Biochemist: How does a small helical binder grip a patch of strands and loops where hydrophobic side chains lie among hydroxyls and positive charges? That is the problem posed by the Veg protein from Bacillota.

The target sequence is: MQTNMNQLDQIKLNLDACVGKKIKLKANKGRKKIVEAEGILENTYPNIFVIKLDKSSAIKRLSYTYADILTETVELTIDNNRIGTVGL

The starting minibinder, 92 residues long, is: SEYEDAMALLIGLVALQVAAEDLLKEGDPGARDIARTLLPIIEAGGSVAAMKRAVRRLVRKHPRSMRRAYRRAREDFELSPRAIEFADELVQ

Predicted starting complex, target first:
Amino acid sequence: MQTNMNQLDQIKLNLDACVGKKIKLKANKGRKKIVEAEGILENTYPNIFVIKLDKSSAIKRLSYTYADILTETVELTIDNNRIGTVGL
Amino acid sequence: SEYEDAMALLIGLVALQVAAEDLLKEGDPGARDIARTLLPIIEAGGSVAAMKRAVRRLVRKHPRSMRRAYRRAREDFELSPRAIEFADELVQ
């Protein structure tokens, strides 16, 4: 009952505290395509968060769910710490 | 799944909301109503049906502003194919 809800809630709480901070991301786009980017954690919403990318990027923003972090579809690093399910 | 559809639509709404706020600063006549309508739905995480209904109402009321908001959202966000599919169905 609580396992995935507690983990997603904890991920959101950790990201809430990091709004405005610089982040590094790696996203698995499938077919062995890994996208790496840097930006700022711009906003958190109840189910999703938004990254604003550095202005050198043609695409200005990316958006993911907290479940994407839980499943490691996207990996975020803030202050040299990986945000994830263990050690939050 | 219904969860994945809901999340894809919600991401599309966030992209429209952000685009609408930018268009509001640029003087777009429908952007305020778009942003005012979408934000509480985004924050509540409403059902897929409620989200689609709100988008359809906004398209009827502000067809040009919604098309501009969608174009801006596509330019600014990397949206998943699923999110694009939902937005194309509703905005066009």

Structural biologist: Every structure and every effect on binding here is computed rather than measured.

Biochemist: Binder Ala19, in helix 1, has no consistent target contact. If we introduce Ala19Ser, should we expect an improvement?

Structural biologist: No, expect no meaningful change. Serine also stays clear of the target, and the starting design remains the current lead.

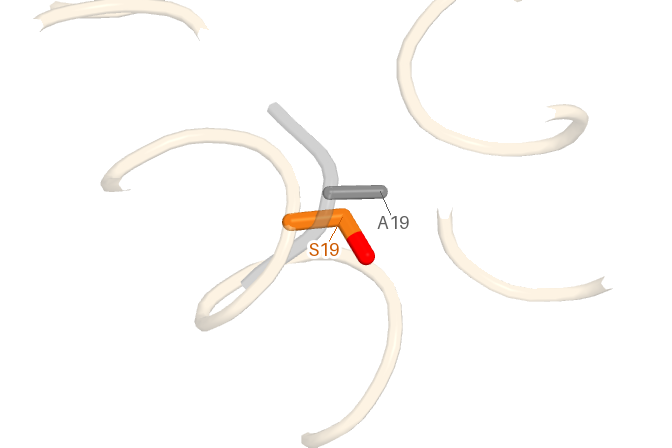
Ala19Ser, with the old side chain gray and the new one orange; target residues, otherwise blue, are too distant to be drawn. Each close-up shows one of several predicted models, with close polar atoms joined by dashes; the description keeps to bonds found in a majority of the models.

Biochemist: Binder Leu10, in helix 1, rests against target Asn47 and Ile48, and binder Phe77, in a loop, against target Val50, Arg61 and Ser63. Does Leu10Ser with Phe77Tyr make the association less stable?

Structural biologist: Yes, it is predicted to be less stable. Tyrosine keeps the same partners, while serine only grazes Ile48. Lost hydrophobic contact is a plausible cause, though the tyrosine could contribute.

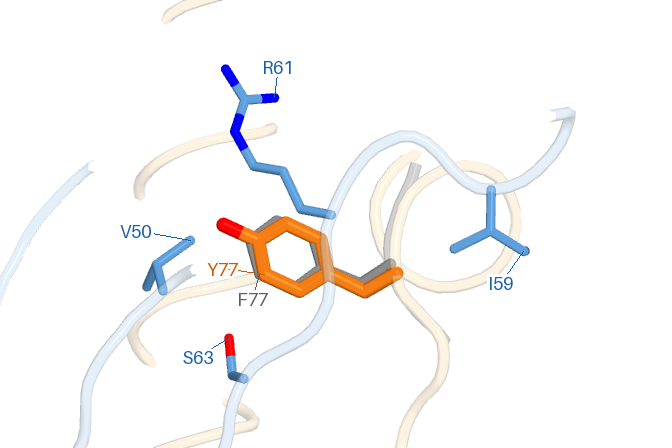
Phe77Tyr with target Val50, Ile59, Arg61 and Ser63.

Biochemist: Binder Val14, in helix 1, sits against target Tyr45 and Ile48. Would you expect Val14Trp to destabilise the complex?

Structural biologist: Yes, I expect severe destabilisation. The binder has no reliable modelled placement, perhaps because an indole is too bulky for valine's space.

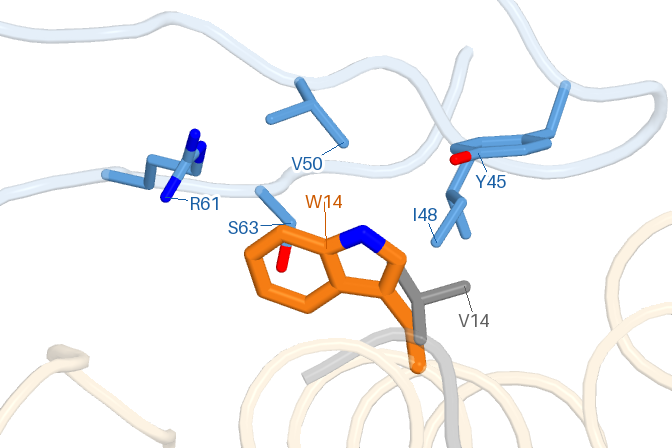
Val14Trp with target Tyr45, Ile48, Val50, Arg61 and Ser63.

Biochemist: Binder Asp76, in helix 4, makes backbone hydrogen bonds with target Lys60 and Arg61, and a salt bridge with Lys60. Should we expect Asp76Gln to improve the binder?

Structural biologist: No, expect much the same binding. Glutamine keeps the backbone bonds and trades the salt bridge for a hydrogen bond to Arg61, so the charge seems dispensable.

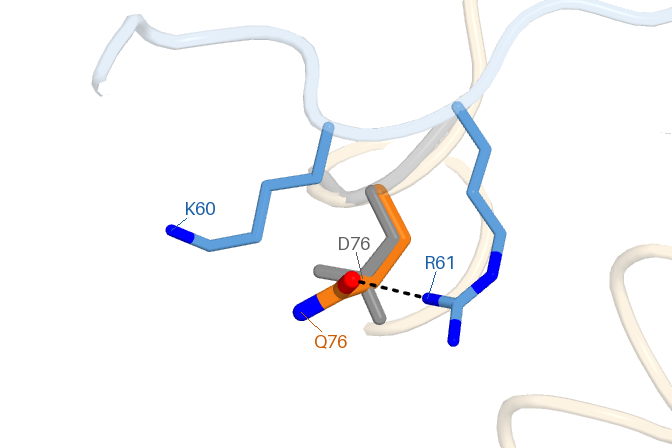
Asp76Gln with target Lys60 and Arg61.

Biochemist: In binder helix 1, Met7 touches target Asn47 and Thr65, Leu10 touches Asn47 and Ile48, and Asp22 grazes Arg61. Binder Phe77 covers target Val50, Arg61 and Ser63. Do Met7Arg, Leu10Gln, Asp22Pro and Phe77Tyr together weaken the association?

Structural biologist: Yes, the predicted association is far weaker, with no dependable arrangement. Two hydrophobic contact residues turn polar, and proline may disrupt the helix, but no single replacement can be blamed.

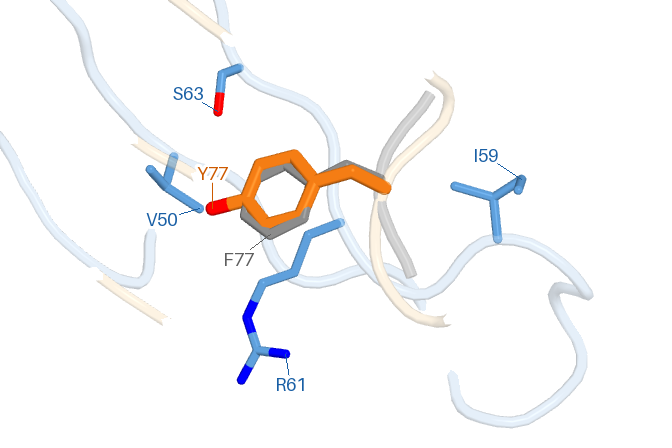
Phe77Tyr, one of this candidate's replacements, with target Val50, Ile59, Arg61 and Ser63.

Biochemist: Along helix 1, binder Leu10 and Ile11 both meet target Ile48, and Val18 meets Arg61. In helix 2, binder Ile42 meets target Tyr45. Would you expect Leu10Met, Ile11Tyr, Val18Trp and Ile42Tyr to destabilise the complex?

Structural biologist: Yes, the expected loss is large, and the binder's position becomes uncertain. Three new aromatic side chains may overcrowd the interface, although their separate effects are unknown.

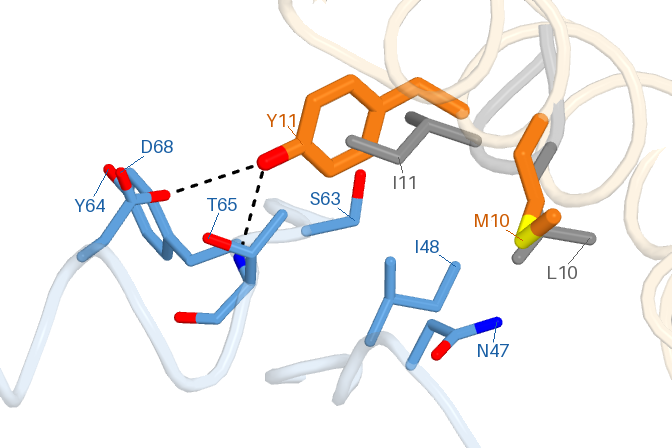
Ile11Tyr and Leu10Met with target Asn47, Ile48, Ser63, Tyr64, Thr65 and Asp68.

Biochemist: Binder loop residue Glu78 forms a salt bridge with target Lys29, bonds backbone to backbone with Arg61 and touches Leu62. If we introduce Glu78Phe, should we expect a gain?

Structural biologist: No, expect little difference. Phenylalanine lies against Lys29 and Leu62 and keeps the backbone bond. Either nonpolar contact compensates, or the salt bridge contributes little.

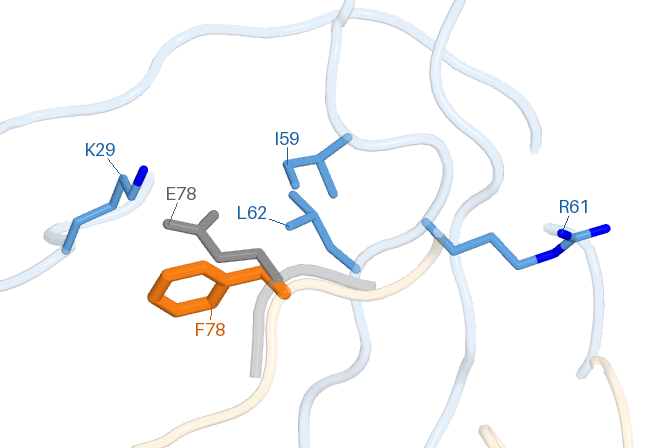
Glu78Phe with target Lys29, Ile59, Arg61 and Leu62.

Biochemist: Back to binder Phe77, against target Val50, Arg61 and Ser63. Does Phe77Trp make the association less stable?

Structural biologist: No, it is predicted to become more stable, and this candidate becomes the current lead. Tryptophan contacts Val50 and Arg61. Its broader ring may cover the valine and the arginine's hydrocarbon stem better in this setting, though it gains no partner.

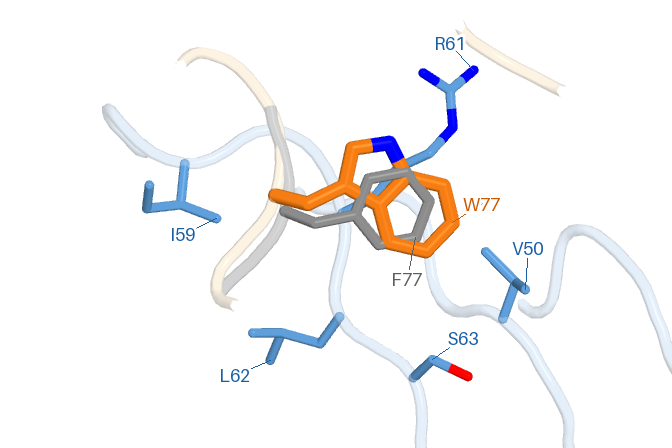
Phe77Trp with target Val50, Ile59, Arg61, Leu62 and Ser63.

Biochemist: Binder Val18 leans on target Arg61, and binder Ile42 on target Tyr45. Would you expect Val18Ala with Ile42Ala to destabilise the complex?

Structural biologist: Yes, I expect it to. Ala18 loses consistent contact and Ala42 hardly reaches Tyr45, suggesting that a methyl group is too short at one or both positions.

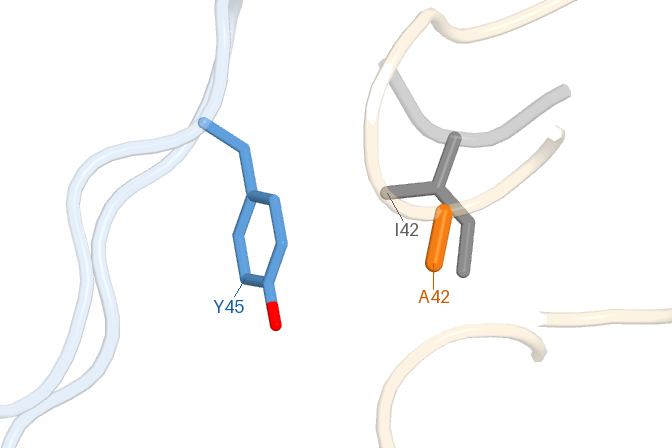
Ile42Ala with target Tyr45.

Biochemist: If we change only that isoleucine beside target Tyr45, with Ile42Met, should we expect improvement?

Structural biologist: No, expect no real change. Methionine still lies against the ring, so another sizeable hydrophobic side chain apparently serves equally well.

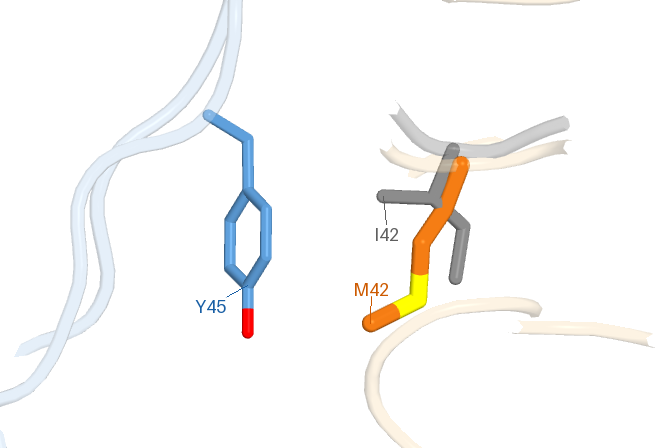
Ile42Met with target Tyr45.

Biochemist: In the current lead, binder Ile11 touches target Ile48 and Ser63, while binder Asp22 skims target Arg61. Does Ile11His with Asp22Glu weaken the association?

Structural biologist: No, the modelled association strengthens, and both replacements are kept. Histidine retains those partners, reaches target Tyr64 and hydrogen bonds to Ser63, while binder Trp77 gains target Leu62. Glu22 still only skims Arg61. A ring that can also hydrogen bond plausibly suits this partly polar spot, but its effect is not isolated.

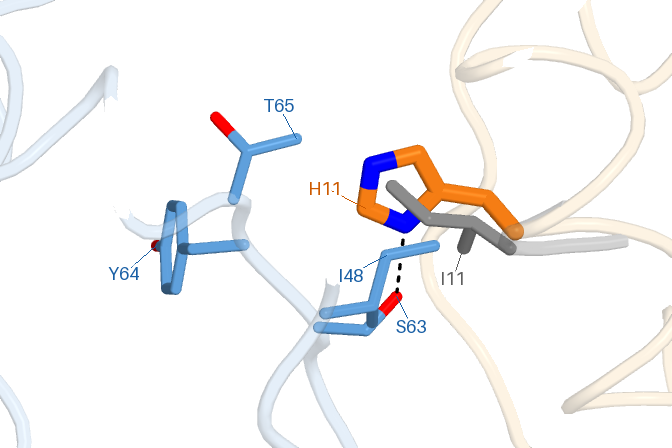
Ile11His with target Ile48, Ser63, Tyr64 and Thr65.

Biochemist: Binder Val18 and, faintly, Glu22 touch target Arg61. Binder Arg64, in helix 4, has no regular partner, and Trp77 covers target Val50, Arg61 and Leu62. Would you expect Val18Glu, Glu22Asp, Arg64Lys and Trp77Phe to destabilise the complex?

Structural biologist: No, predicted stability stays about the same. Glu18 and Asp22 form salt bridges with Arg61, Phe77 adds target Ser63, and Lys64 stays clear. Glu18 also hydrogen bonds to target Asn43 and Tyr45 but approaches the like charge of target Glu42, and binder Glu78 loses its backbone bond. Gains and losses may cancel, and the current lead stands.

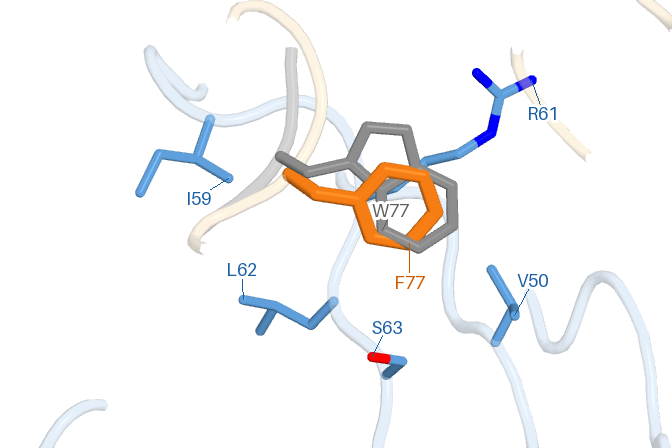
Trp77Phe, one of this candidate's replacements, with target Val50, Ile59, Arg61, Leu62 and Ser63.

Biochemist: If we introduce Trp77Phe alone, over the same target Val50, Arg61 and Leu62, should we expect a better binder?

Structural biologist: No, expect a comparable one, so tryptophan stays. Phenylalanine touches target Val50, Arg61 and Ser63. Binder Glu78 again loses its backbone bond, while binder Leu39 and Glu43 gain target Tyr45 and Pro46. Tryptophan's earlier advantage seems to depend on the surrounding sequence.

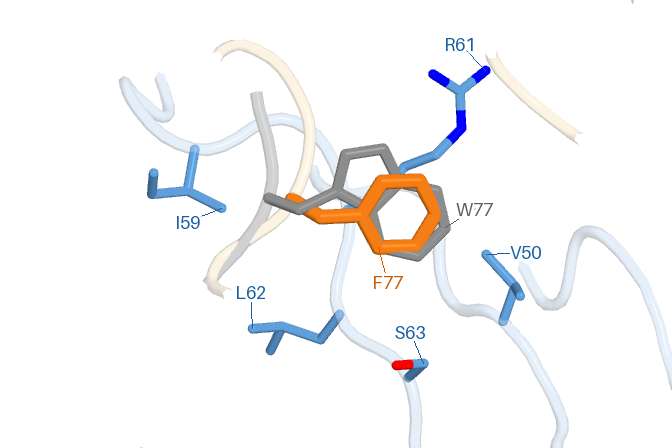
Trp77Phe with target Val50, Ile59, Arg61, Leu62 and Ser63.

Biochemist: Binder Val14 now rests on target Tyr45, and binder Asp76 still has its backbone bonds and its salt bridge to target Lys60. Does Val14Ser with Asp76Tyr make the association less stable?

Structural biologist: Yes, far less stable in the prediction. Ser14 meets target Ile48 instead, and Tyr76 merely brushes Arg61, its backbone bonds gone. Binder Val18 and Trp77 lose target Arg61 and Val50, respectively. The binder appears to shift, and either replacement could be responsible.

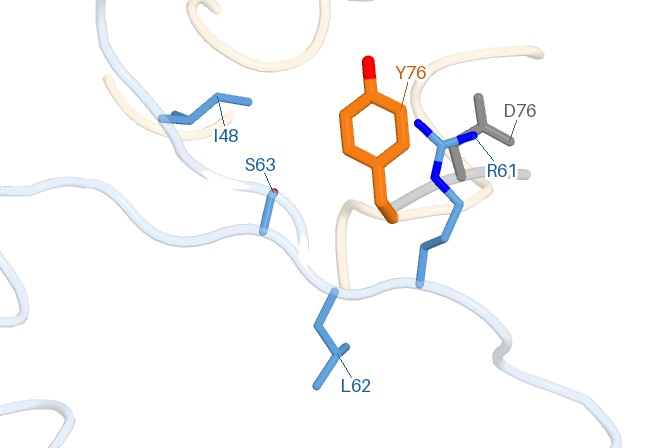
Asp76Tyr, with the old binder laid onto the new pose, beside target Ile48, Arg61, Leu62 and Ser63.

Biochemist: Binder Ala19 and, in helix 2, Ile34 lack lasting target contacts. Glu43, also in helix 2, grazes target Pro46, and binder Glu78 engages target Lys29, Arg61 and Leu62. Would you expect Ala19Ser, Ile34Val, Glu43Trp and Glu78Ala to destabilise the complex?

Structural biologist: No, I expect stabilisation, and all four enter the current lead. Trp43 lies against target Tyr45 and Pro46, while Ser19 and Val34 stay clear. Ala78 gives up the salt bridge and backbone bond, and binder Trp77 loses Leu62. Aromatic rings pair well with tyrosine and proline, so Trp43 offers a plausible explanation, but the gain belongs to the set.

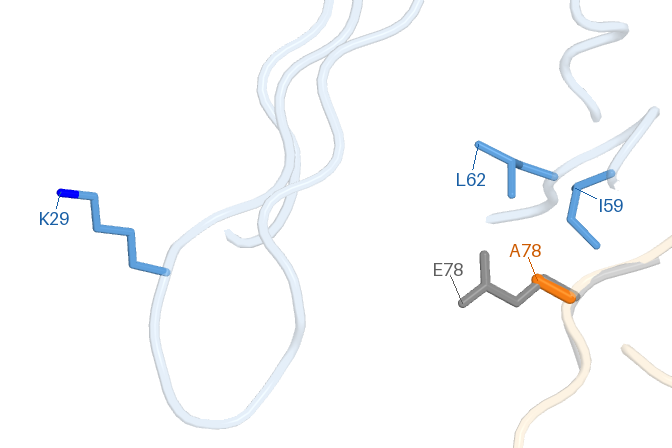
Glu78Ala with target Lys29, Ile59 and Leu62.

Biochemist: Binder Ala78 only brushes target Ile59, Arg61 and Leu62. If we reverse that replacement with Ala78Glu, should we expect improvement?

Structural biologist: No, expect no meaningful change, so alanine stays. The salt bridge to target Lys29, the backbone bond and the Leu62 contact all return, apparently with little net benefit. The cost of taking water away from the charges may offset their attraction.

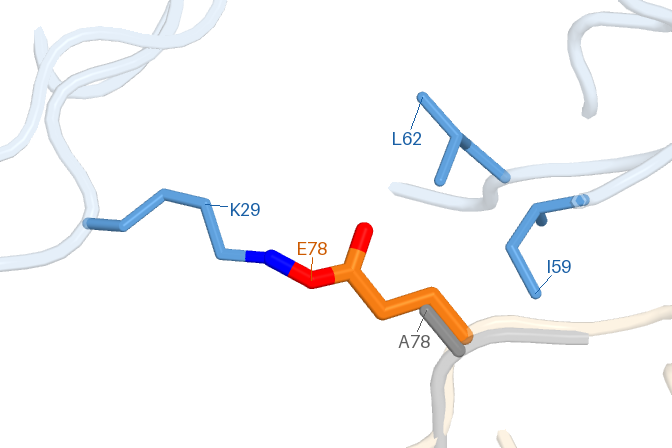
Ala78Glu with target Lys29, Ile59 and Leu62.

Biochemist: In helix 1, binder Gln17 grazes target Tyr45, and binder Val18 touches target Arg61. Does Gln17Met with Val18His weaken the association?

Structural biologist: No, computed stability is about the same, and neither is kept. Met17 remains marginal, while His18 exchanges the Arg61 contact for a hydrogen bond to Tyr45, possibly an even trade.

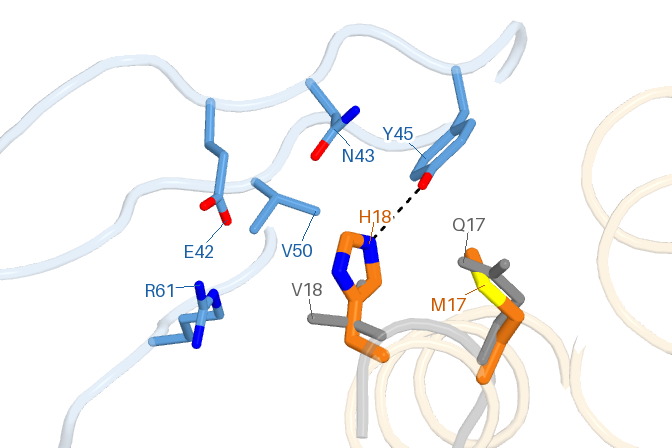
Val18His and Gln17Met with target Glu42, Asn43, Tyr45, Val50 and Arg61.

Biochemist: Binder Tyr3, early in helix 1, has no persistent target contact. Would you expect Tyr3Ile to destabilise the complex?

Structural biologist: No, I expect similar stability. Isoleucine also stays off the interface, and a new hydrogen bond from binder Gln17 to target Tyr45 brings no evident advantage.

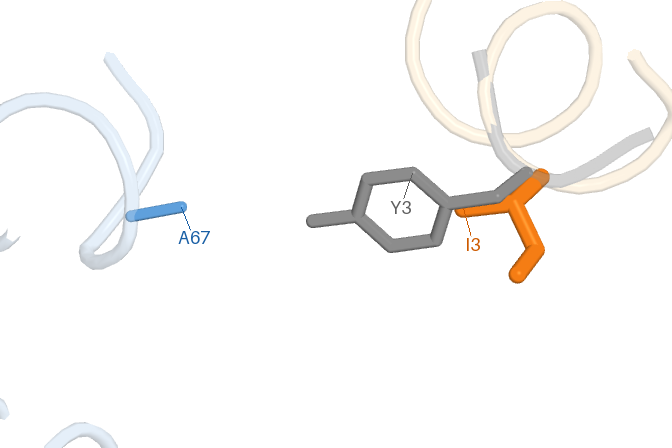
Tyr3Ile with target Ala67.

Biochemist: Which candidate ranks best overall?

Structural biologist: The one carrying Ile11His, Ala19Ser, Asp22Glu, Ile34Val, Glu43Trp, Phe77Trp and Glu78Ala. Its predicted binding is far better than the starting design's, and its interface is modelled with confidence.

Its sequence is: SEYEDAMALLHGLVALQVSAEELLKEGDPGARDVARTLLPIIWAGGSVAAMKRAVRRLVRKHPRSMRRAYRRAREDWALSPRAIEFADELVQ

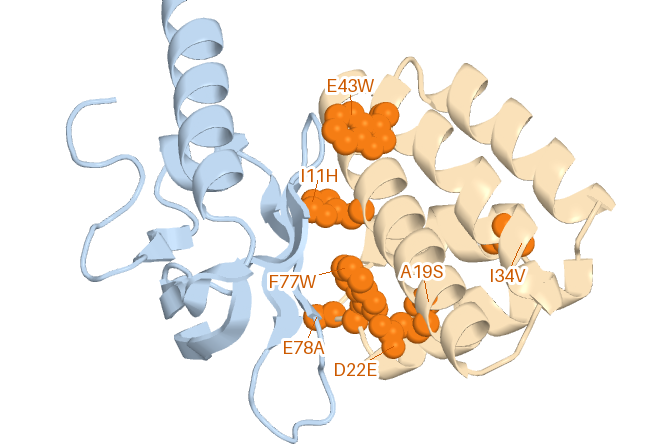
The whole final complex, with the target pale blue, the binder pale orange and side chains that differ from the start as orange spheres.

Biochemist: What does this target want from a binder?

Structural biologist: The predictions favor hydrophobic side chains of moderate size along binder helix 1: Met7 against target Asn47 and Thr65, Leu10 against Ile48, and Val14 against Tyr45. Binder His11 adds a hydrogen bond to target Ser63, and binder Val18 and Glu22 meet target Arg61, the glutamate through a salt bridge in the final model.

On binder helix 2, they favor isoleucine or methionine at 42 and, as part of a combination, tryptophan at 43, together covering target Tyr45 and Pro46. They also favor tryptophan or phenylalanine at binder 77, over target Val50 and Arg61, and backbone pairing at binder 76, which aspartate and glutamine both support. Binder 78 is tolerant, and its salt bridge appears optional.

The predictions disfavor tryptophan at binder 14, several bulky additions at once, and trimming 18 and 42 together to alanine. They also disfavor the combinations that make 7, 10 or 14 polar, including those with proline at 22 or tyrosine at 76.